Mutating a minibinder against a Chromobacterium peptidase S74 domain-containing protein

Target sequence: MSDIRLKTNIHRIDNALGKVKQLGGYTYNRLDMDCRQTGLIAQEVLGVLPEAVIETADDDKTLSVAYGNMAGLFVEAIKELSAQIDFLSHRVIELEGRKP

Starting binder, 93 residues: DDEEEEEEESAKFIAFMFEIAYAQDILEKLLKKGDLKAAKELLRAIFMEFNKLIEQIIEAFGIDEDELFDEGEKKENKKDFEKFLKEARKEKH

Co-folded model of the target and the binder:
Amino acid sequence: MSDIRLKTNIHRIDNALGKVKQLGGYTYNRLDMDCRQTGLIAQEVLGVLPEAVIETADDDKTLSVAYGNMAGLFVEAIKELSAQIDFLSHRVIELEGRKP
Amino acid sequence: DDEEEEEEESAKFIAFMFEIAYAQDILEKLLKKGDLKAAKELLRAIFMEFNKLIEQIIEAFGIDEDELFDEGEKKENKKDFEKFLKEARKEKH
Repeated sequence: MSDIRLKTNIHRIDNALGKVKQLGGYTYNRLDMDCRQTGLIAQEVLGVLPEAVIETADDDKTLSVAYGNMAGLFVEAIKELSAQIDFLSHRVIELEGRKP
Repeated sequence: DDEEEEEEESAKFIAFMFEIAYAQDILEKLLKKGDLKAAKELLRAIFMEFNKLIEQIIEAFGIDEDELFDEGEKKENKKDFEKFLKEARKEKH
């Protein structure tokens, strides 16, 4: 549901790159499978973007990640990366260039 | 299964962003040292990797490139490093 008319209390995600930096990309073995996998840890996602975490109604209250809800975090993190690249590019230009 | 594939893909994007951010930290240190030659080489690598990340994110999430970037430096500037630096000079006045 992407229509703005369906949303209230809208806030831009701040410090998105900082939040991404608190997440790990892992390789692991699942306890119920005999193979290697890669992924995230839902408890880490909960710490930075609780809106992307789903608690299942099982005995252990297992956490999972609604990965479609990660898109906003990634979009804002990419914008922050781009701004940093622009900033560093200008510093290179200043050091490379002649200052009259 | 589809959920596992989406989890794996998200983990790859996070790792990719972390790699770029780490490289940016190194670049900042090189600039503080005044090692301009190494800094320019690393900046080129960062720019190339960032463009790869953008292409993969657009494909994976169906995000329009216009949604990621508001300014007029979208597609053209992200493809050619030397052209990107030239446009960055002009935009910063």

The site ran along the target's helical face from Tyr67 to Glu96, taking in a hydrophobic patch around Val20, Leu23 and Leu40 and the strands bearing Tyr28 and Thr38. The binder covered it mainly with the first two of its four helices. All structures and outcomes here were computed, and none was confirmed by experiment. Each step mutated the parent, the best design so far; mutated residues are always the binder's.

The run began with Q24M and L43F. Gln24, in helix 1, had hydrogen-bonded to the backbone of target Leu81, and Leu43, in helix 2, had touched target Ser89 and Val92. The variant was predicted to be a weaker binder than the parent. Met24 packed well but could not make that bond, and Phe43 shifted from Val92 to Ile85; either loss may have mattered.

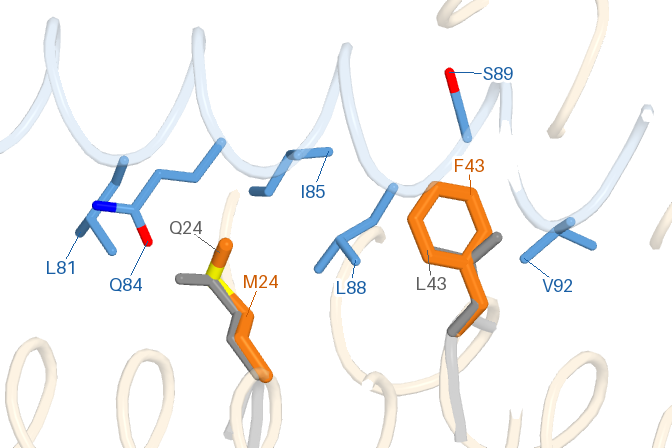
Q24M and L43F near target Leu81, Ile85 and Val92, with old side chains gray, new ones orange and target residues blue. Only one of the repeated predictions is pictured each time, with dashes for its possible hydrogen bonds; a bond that most other predictions lack is treated as absent in the text.

Next came A11S, L27E, L31N and A88M. Ala11 had rested on target Gly39, Leu27 on Leu88, and Leu31 on Arg91, Val92 and Leu95, while Ala88 made a backbone hydrogen bond to His90. Predicted binding was greatly diminished. No reliable pose emerged, plausibly because polar groups replaced leucines facing a greasy surface.

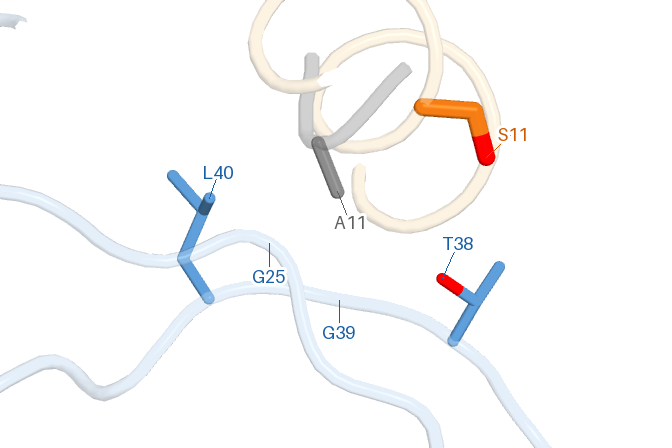
A11S, laid onto the parent's pose, near target Gly25, Gly39 and Leu40.

Step three combined S10H, I20M, F50H and K92V. Ser10 had touched target Tyr67 and Phe74, Ile20 Leu81, and Lys92 His90; Phe50 lay among Ile78, Leu81, Ser82 and Ile85. The prediction was a severe impairment. Both histidines gained hydrogen bonds and Met20 held its place, but Val92 disengaged and binder Glu7 lost its hold on target Gly39 and Leu40. Bulk at position 10 may have displaced it.

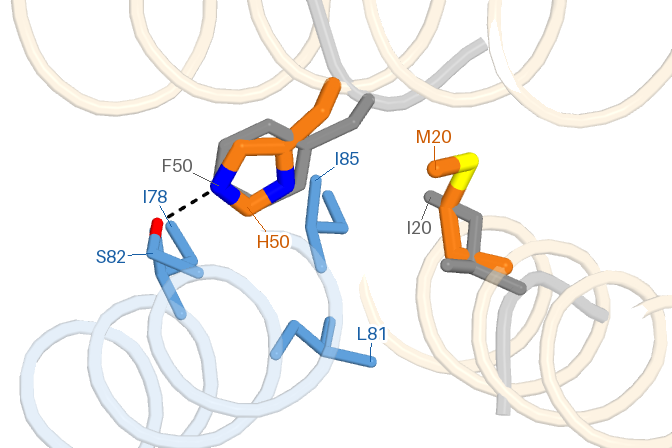
F50H and I20M near target Ile78, Leu81, Ser82 and Ile85.

E4S, L36Q and F69Y followed. Glu4 had bonded to target Arg30 and Gln37, Leu36 had packed against Val92, Leu95 and Glu96, and Phe69 had grazed Ile78 and Ser82. The model made this binder less potent. Ser4 gave up the salt bridge and Gln36 left Val92, both plausible costs, while Tyr69 stayed marginal.

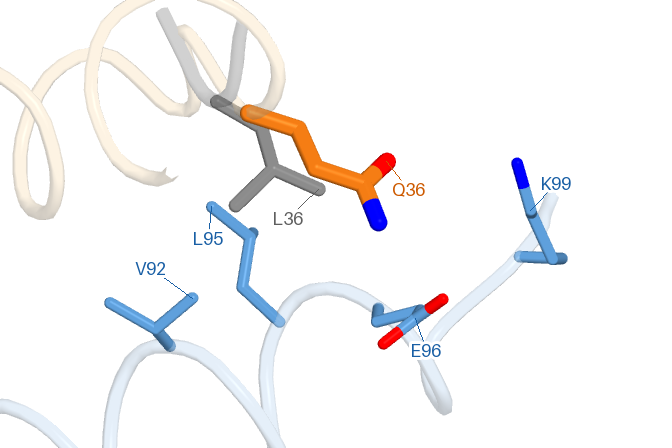
L36Q near target Val92, Leu95 and Glu96.

Then came E8H and L85V. Glu8 had leaned on target Thr38, and Leu85, in helix 4, had brushed Ser89 and Ile93. The variant was expected to bind about as avidly as the parent, which stayed. His8 still met Thr38, suggesting that this contact needed no charge, and Val85 had little to lose.

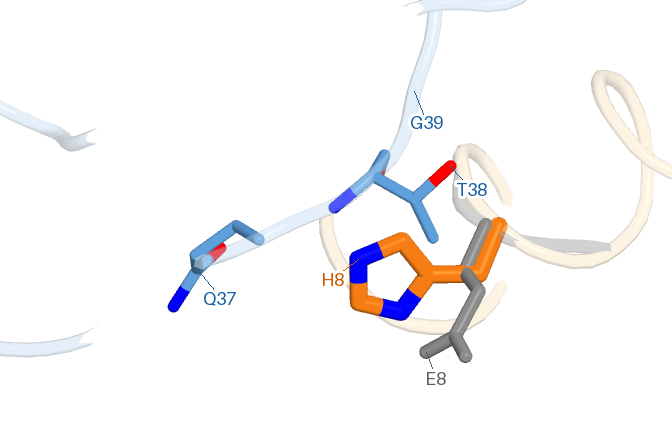
E8H near target Gln37, Thr38 and Gly39.

Step six brought F18L, L31K and F50P. Phe18 had lain against target Lys21, while Leu31 and Phe50 gripped the long target helix. Predicted affinity fell sharply. The complex had no dependable pose; proline probably disrupted helix 2, and Lys31 would have put positive charge beside target Arg91.

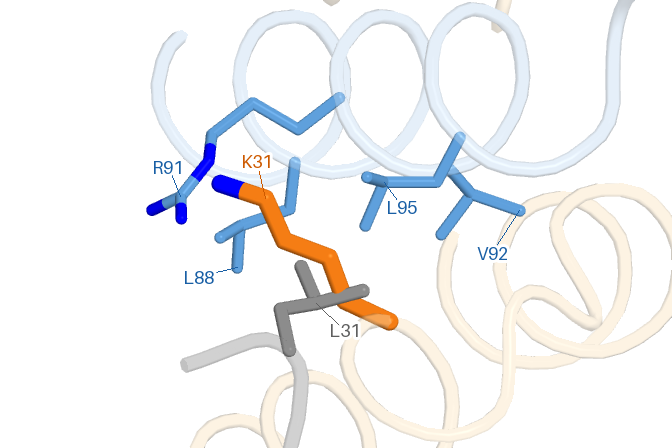
L31K, laid onto the parent's pose, near target Leu88, Arg91 and Val92.

M17N, F18Q and L43A came next. Met17 had nestled among target Val20, Phe74, Ile78 and Leu81, with Phe18 on Lys21 and Leu43 on Ser89 and Val92. This was a much weaker binder in the prediction. Asn17 kept only Val20, Gln18 bonded to the Leu23 backbone, and Ala43 reached nothing. A new hydrogen bond apparently could not repay so much lost hydrophobic packing.

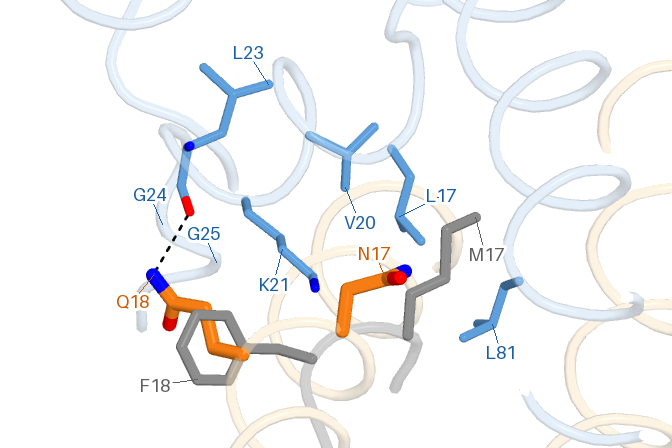
M17N and F18Q near target Val20, Lys21, Leu23 and Leu81.

The next step made E6F, L27Y, L36R and I46W. The old residues had touched, respectively, target Tyr67, Leu88, the Val92 to Glu96 stretch, and Ile85. Modelled binding was heavily reduced. With no trustworthy pose, I can only suspect that the larger side chains overfilled the space between the helices.

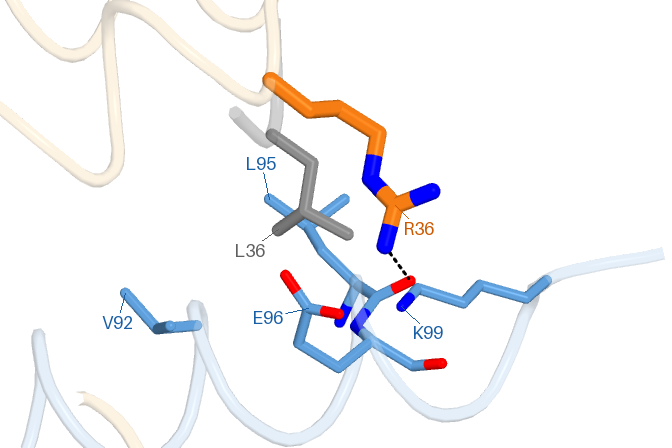
L36R near target Val92, Leu95 and Glu96.

Step nine tried E28Q, I46A, E67V and L85V. Glu28 had paired with target Arg91 and Ile46 had packed on Ile85; Glu67 and Leu85 scarcely reached the target. The computed result was a major impairment. The pose was uncertain, but losing a salt bridge and a hydrophobic anchor together seems a likelier cause than L85V, tolerated earlier.

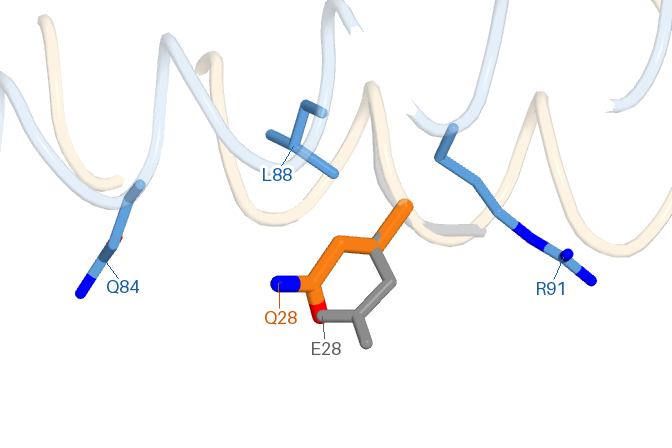
E28Q near target Gln84, Leu88 and Arg91.

S10G, K40E and L68D followed. Ser10 had met target Tyr67 and Phe74, Lys40 had paired with Glu96, and Leu68, in helix 3, had covered Val75. These were predicted to make the binder less potent. Gly10 hardly touched the rings, Asp68 left Val75, and Glu40 faced a like charge, so each could have contributed.

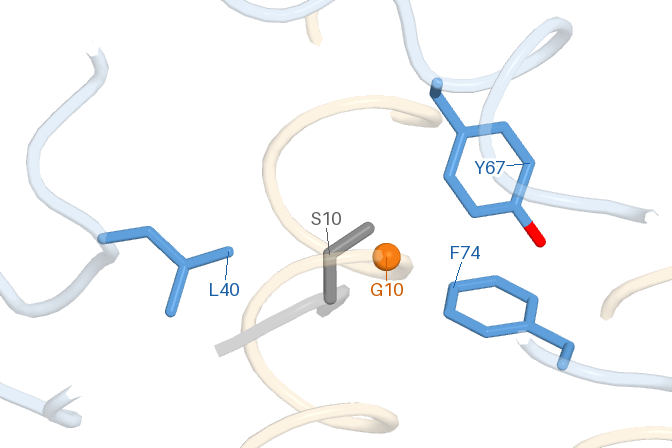
S10G near target Leu40, Tyr67 and Phe74.

Then came M17P, L31I, L43F and K92I. Met17 had filled the patch by target Val20, Leu31 and Leu43 had flanked target Val92, and Lys92 had touched His90. The variant was expected to bind far less avidly. It found no convincing pose, and a proline in the middle of helix 1 is the obvious suspect.

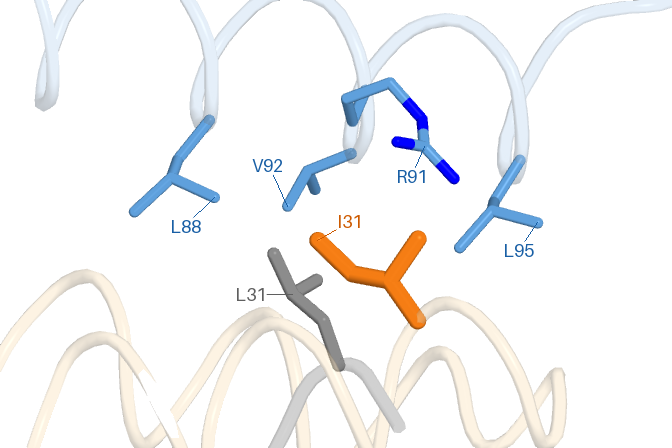
L31I near target Leu88, Arg91, Val92 and Leu95.

Step twelve paired F50N with R89V. Phe50 had spanned target Ile78 to Ile85, and Arg89 had touched Ile93 and paired with Glu96. Predicted affinity held roughly steady, and the parent was retained. Val89 disengaged, while Asn50 kept Ile85 and hydrogen-bonded to Ser82. That bond may have compensated, although His50 had made it too, in a variant that fared poorly.

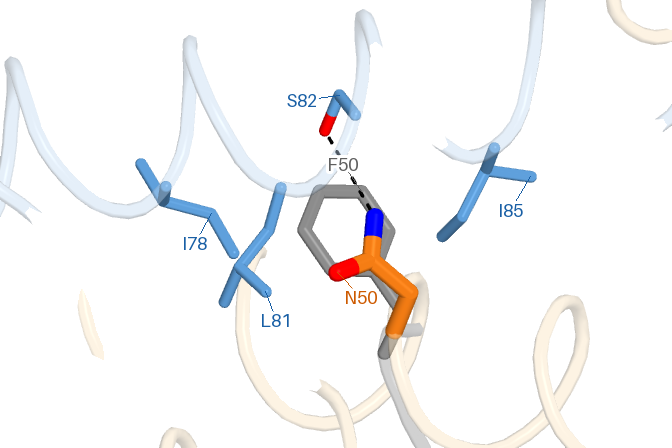
F50N near target Ile78, Leu81, Ser82 and Ile85.

S10N, F13I, I14V and M17I all lay in helix 1. Each old residue had touched target Phe74, with Ser10 also on Tyr67, and Ile14 and Met17 on Val20. The variant was a stronger predicted binder and became the parent. Asn10 added target Met70, Ile13 and Val14 kept their predecessors' partners, and Ile17 retained Val20 and Leu81. Smaller hydrophobic side chains perhaps seated the helix better, though no single mutation can be credited.

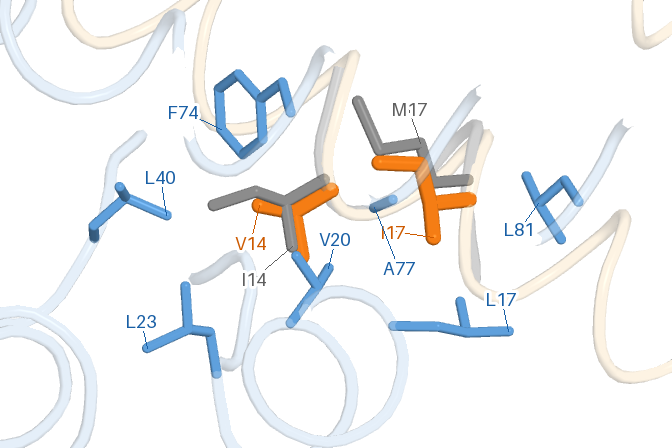
I14V and M17I near target Val20, Leu23, Leu40, Phe74 and Leu81.

Next were Q24H, E28D, I54F and F69D. Gln24 had bonded to the target Leu81 backbone, Glu28 now only grazed Gln84 and Leu88, and Ile54 and Phe69 both touched Ile78. Computed binding was greatly diminished. His24 lacked the hydrogen bond, Asp28 remained marginal, and Phe54 and Asp69 lost contact. Uncovering target Ile78 probably added to the cost.

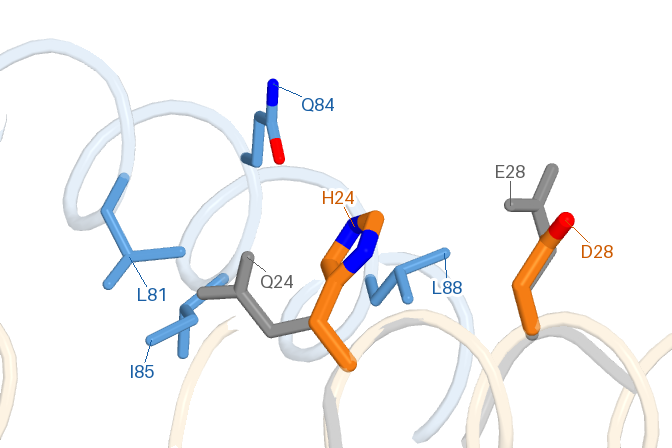
Q24H and E28D near target Leu81, Gln84 and Leu88.

K32D and I57V followed. Lys32, late in helix 1, had no stable partner, and Ile57 had packed against target Phe74 and Ile78. The prediction was an improvement, and both were carried forward. Val57 kept only Ile78, but Asp32 formed a salt bridge with target Arg91, as did binder Glu28 once more. Replacing a positive charge with a negative one near that arginine is the likelier explanation.

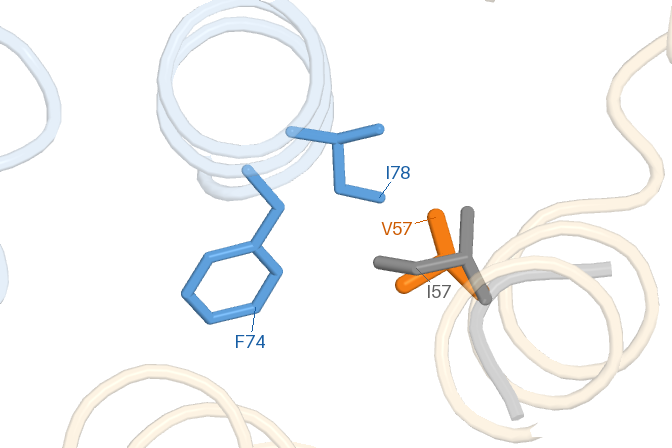
I57V near target Phe74 and Ile78.

Step sixteen made E6D, V14I, L68K and K78Q. Glu6 had touched target Tyr67, Val14 the patch around Leu23, and Leu68 Val75; Lys78 had bonded to Ser82 and Asp86. The model rated this binder less potent. Asp6 and Ile14 kept the same partners, whereas Lys68 and Gln78 lost theirs, which points tentatively to the latter pair.

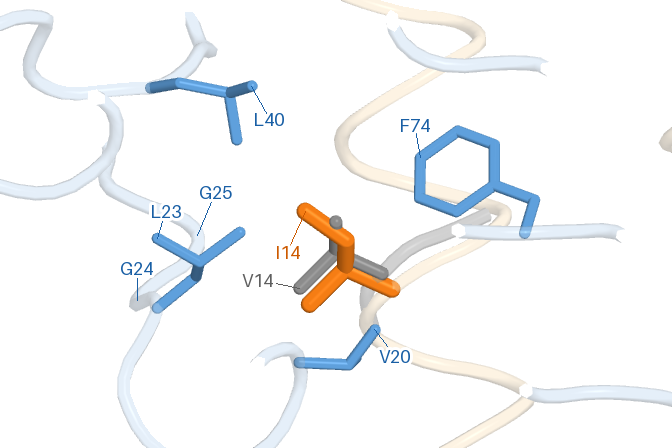
V14I near target Val20, Leu23, Leu40 and Phe74.

Then Q24M returned, with L53A and D80A. Gln24 still held the target Leu81 backbone, Leu53 touched Ile78, and Asp80 had no steady partner. The variant was expected to bind less avidly. Met24 again forfeited the hydrogen bond, Ala53 barely reached Ile78, and Ala80 only grazed Ser89. The recurring loss at position 24 suggests that the bond mattered.

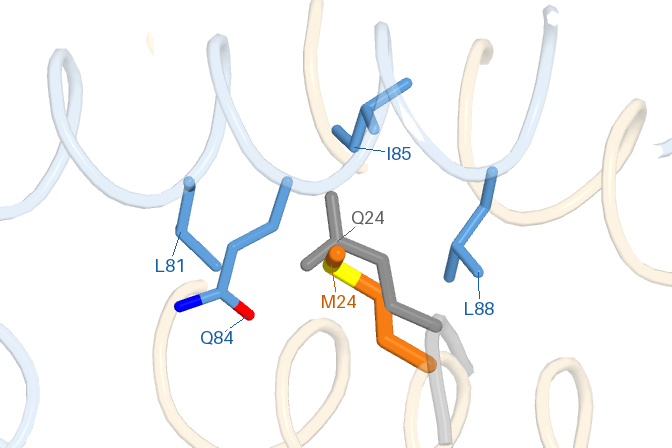
Q24M near target Leu81, Gln84, Ile85 and Leu88.

E4Q, I20M and F61Y came next. Glu4 had bonded to target Gln37, Ile20 had touched Leu81, and Phe61 had lain across Gly68, Met70, Ala71 and Phe74. Predicted affinity was about unchanged, so the parent stayed. Gln4 and Tyr61 found the backbones of target Thr38 and Tyr67, and Met20 kept Leu81. These conservative swaps apparently traded like for like.

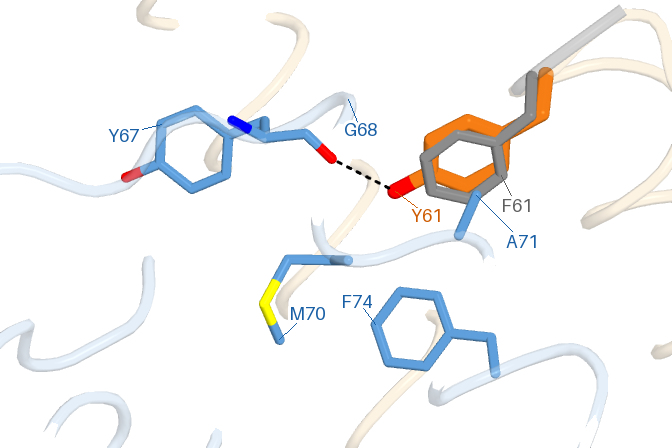
F61Y near target Tyr67, Gly68, Ala71 and Phe74.

Step nineteen combined E7Q, A15N and G72I. Glu7 had hydrogen-bonded to target Tyr28, Tyr67 and the Leu40 backbone, while Ala15 and Gly72 had no stable contacts. The variant was predicted to be a stronger binder and replaced the parent. Gln7 kept the Tyr28 bond and packed on Tyr67, Asn15 bonded to the Gly25 backbone, and Ile72 reached Ile78 from helix 3. Recruiting idle positions plausibly outweighed the bonds lost.

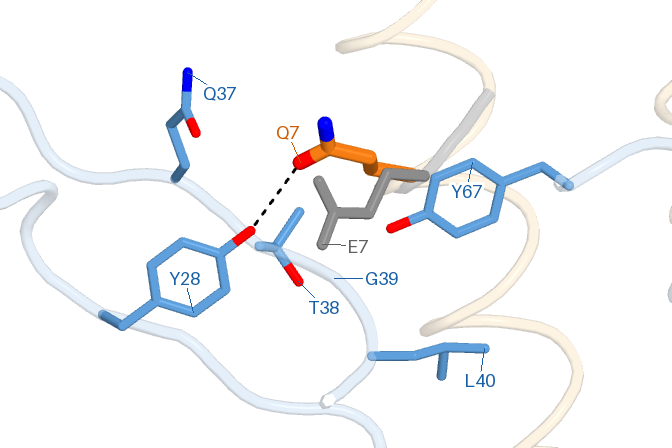
E7Q near target Tyr28, Leu40 and Tyr67.

That design was the best overall, carrying E7Q, S10N, F13I, I14V, A15N, M17I, K32D, I57V and G72I. Its interface was confidently modelled and its predicted binding far better than the start's, although helix 4 now lay against target Ile4, Arg5 and Ile10, a shift the mutations do not readily explain.

Final binder: DDEEEEQEENAKIVNFIFEIAYAQDILEKLLDKGDLKAAKELLRAIFMEFNKLIEQVIEAFGIDEDELFDEIEKKENKKDFEKFLKEARKEKH

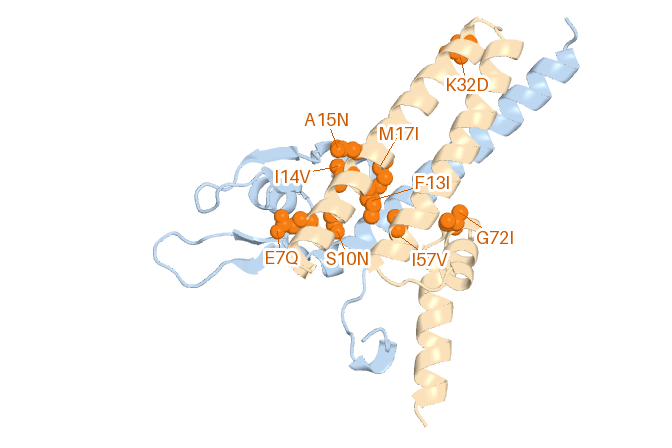
The final complex, target pale blue and binder pale orange, with side chains that differ from the start as orange spheres.

For this target, the predictions favored compact hydrophobic side chains at binder positions 13, 14 and 17, against target Val20, Leu23, Leu40 and Phe74. They favored continued hydrophobic cover along the target's helical face, from binder Phe61 and Leu68 through Leu53, Val57 and Ile72 to Ile46 and the leucines at 27, 31, 36 and 43. Position 50 accepted phenylalanine or asparagine.

The preferred polar contacts were binder Gln7 to target Tyr28, Asn15 and Gln24 to target backbone, Asp32 to Arg91, and Lys40 to Glu96, with Asn10 tucked against Tyr67 and Met70. Since mutations always came in groups, these assignments remain inferences. The predictions argued against prolines within the helices, polar or charged replacements at 17, 27, 31 and 68, several bulky additions at once, replacing Gln24, and an acid facing target Glu96.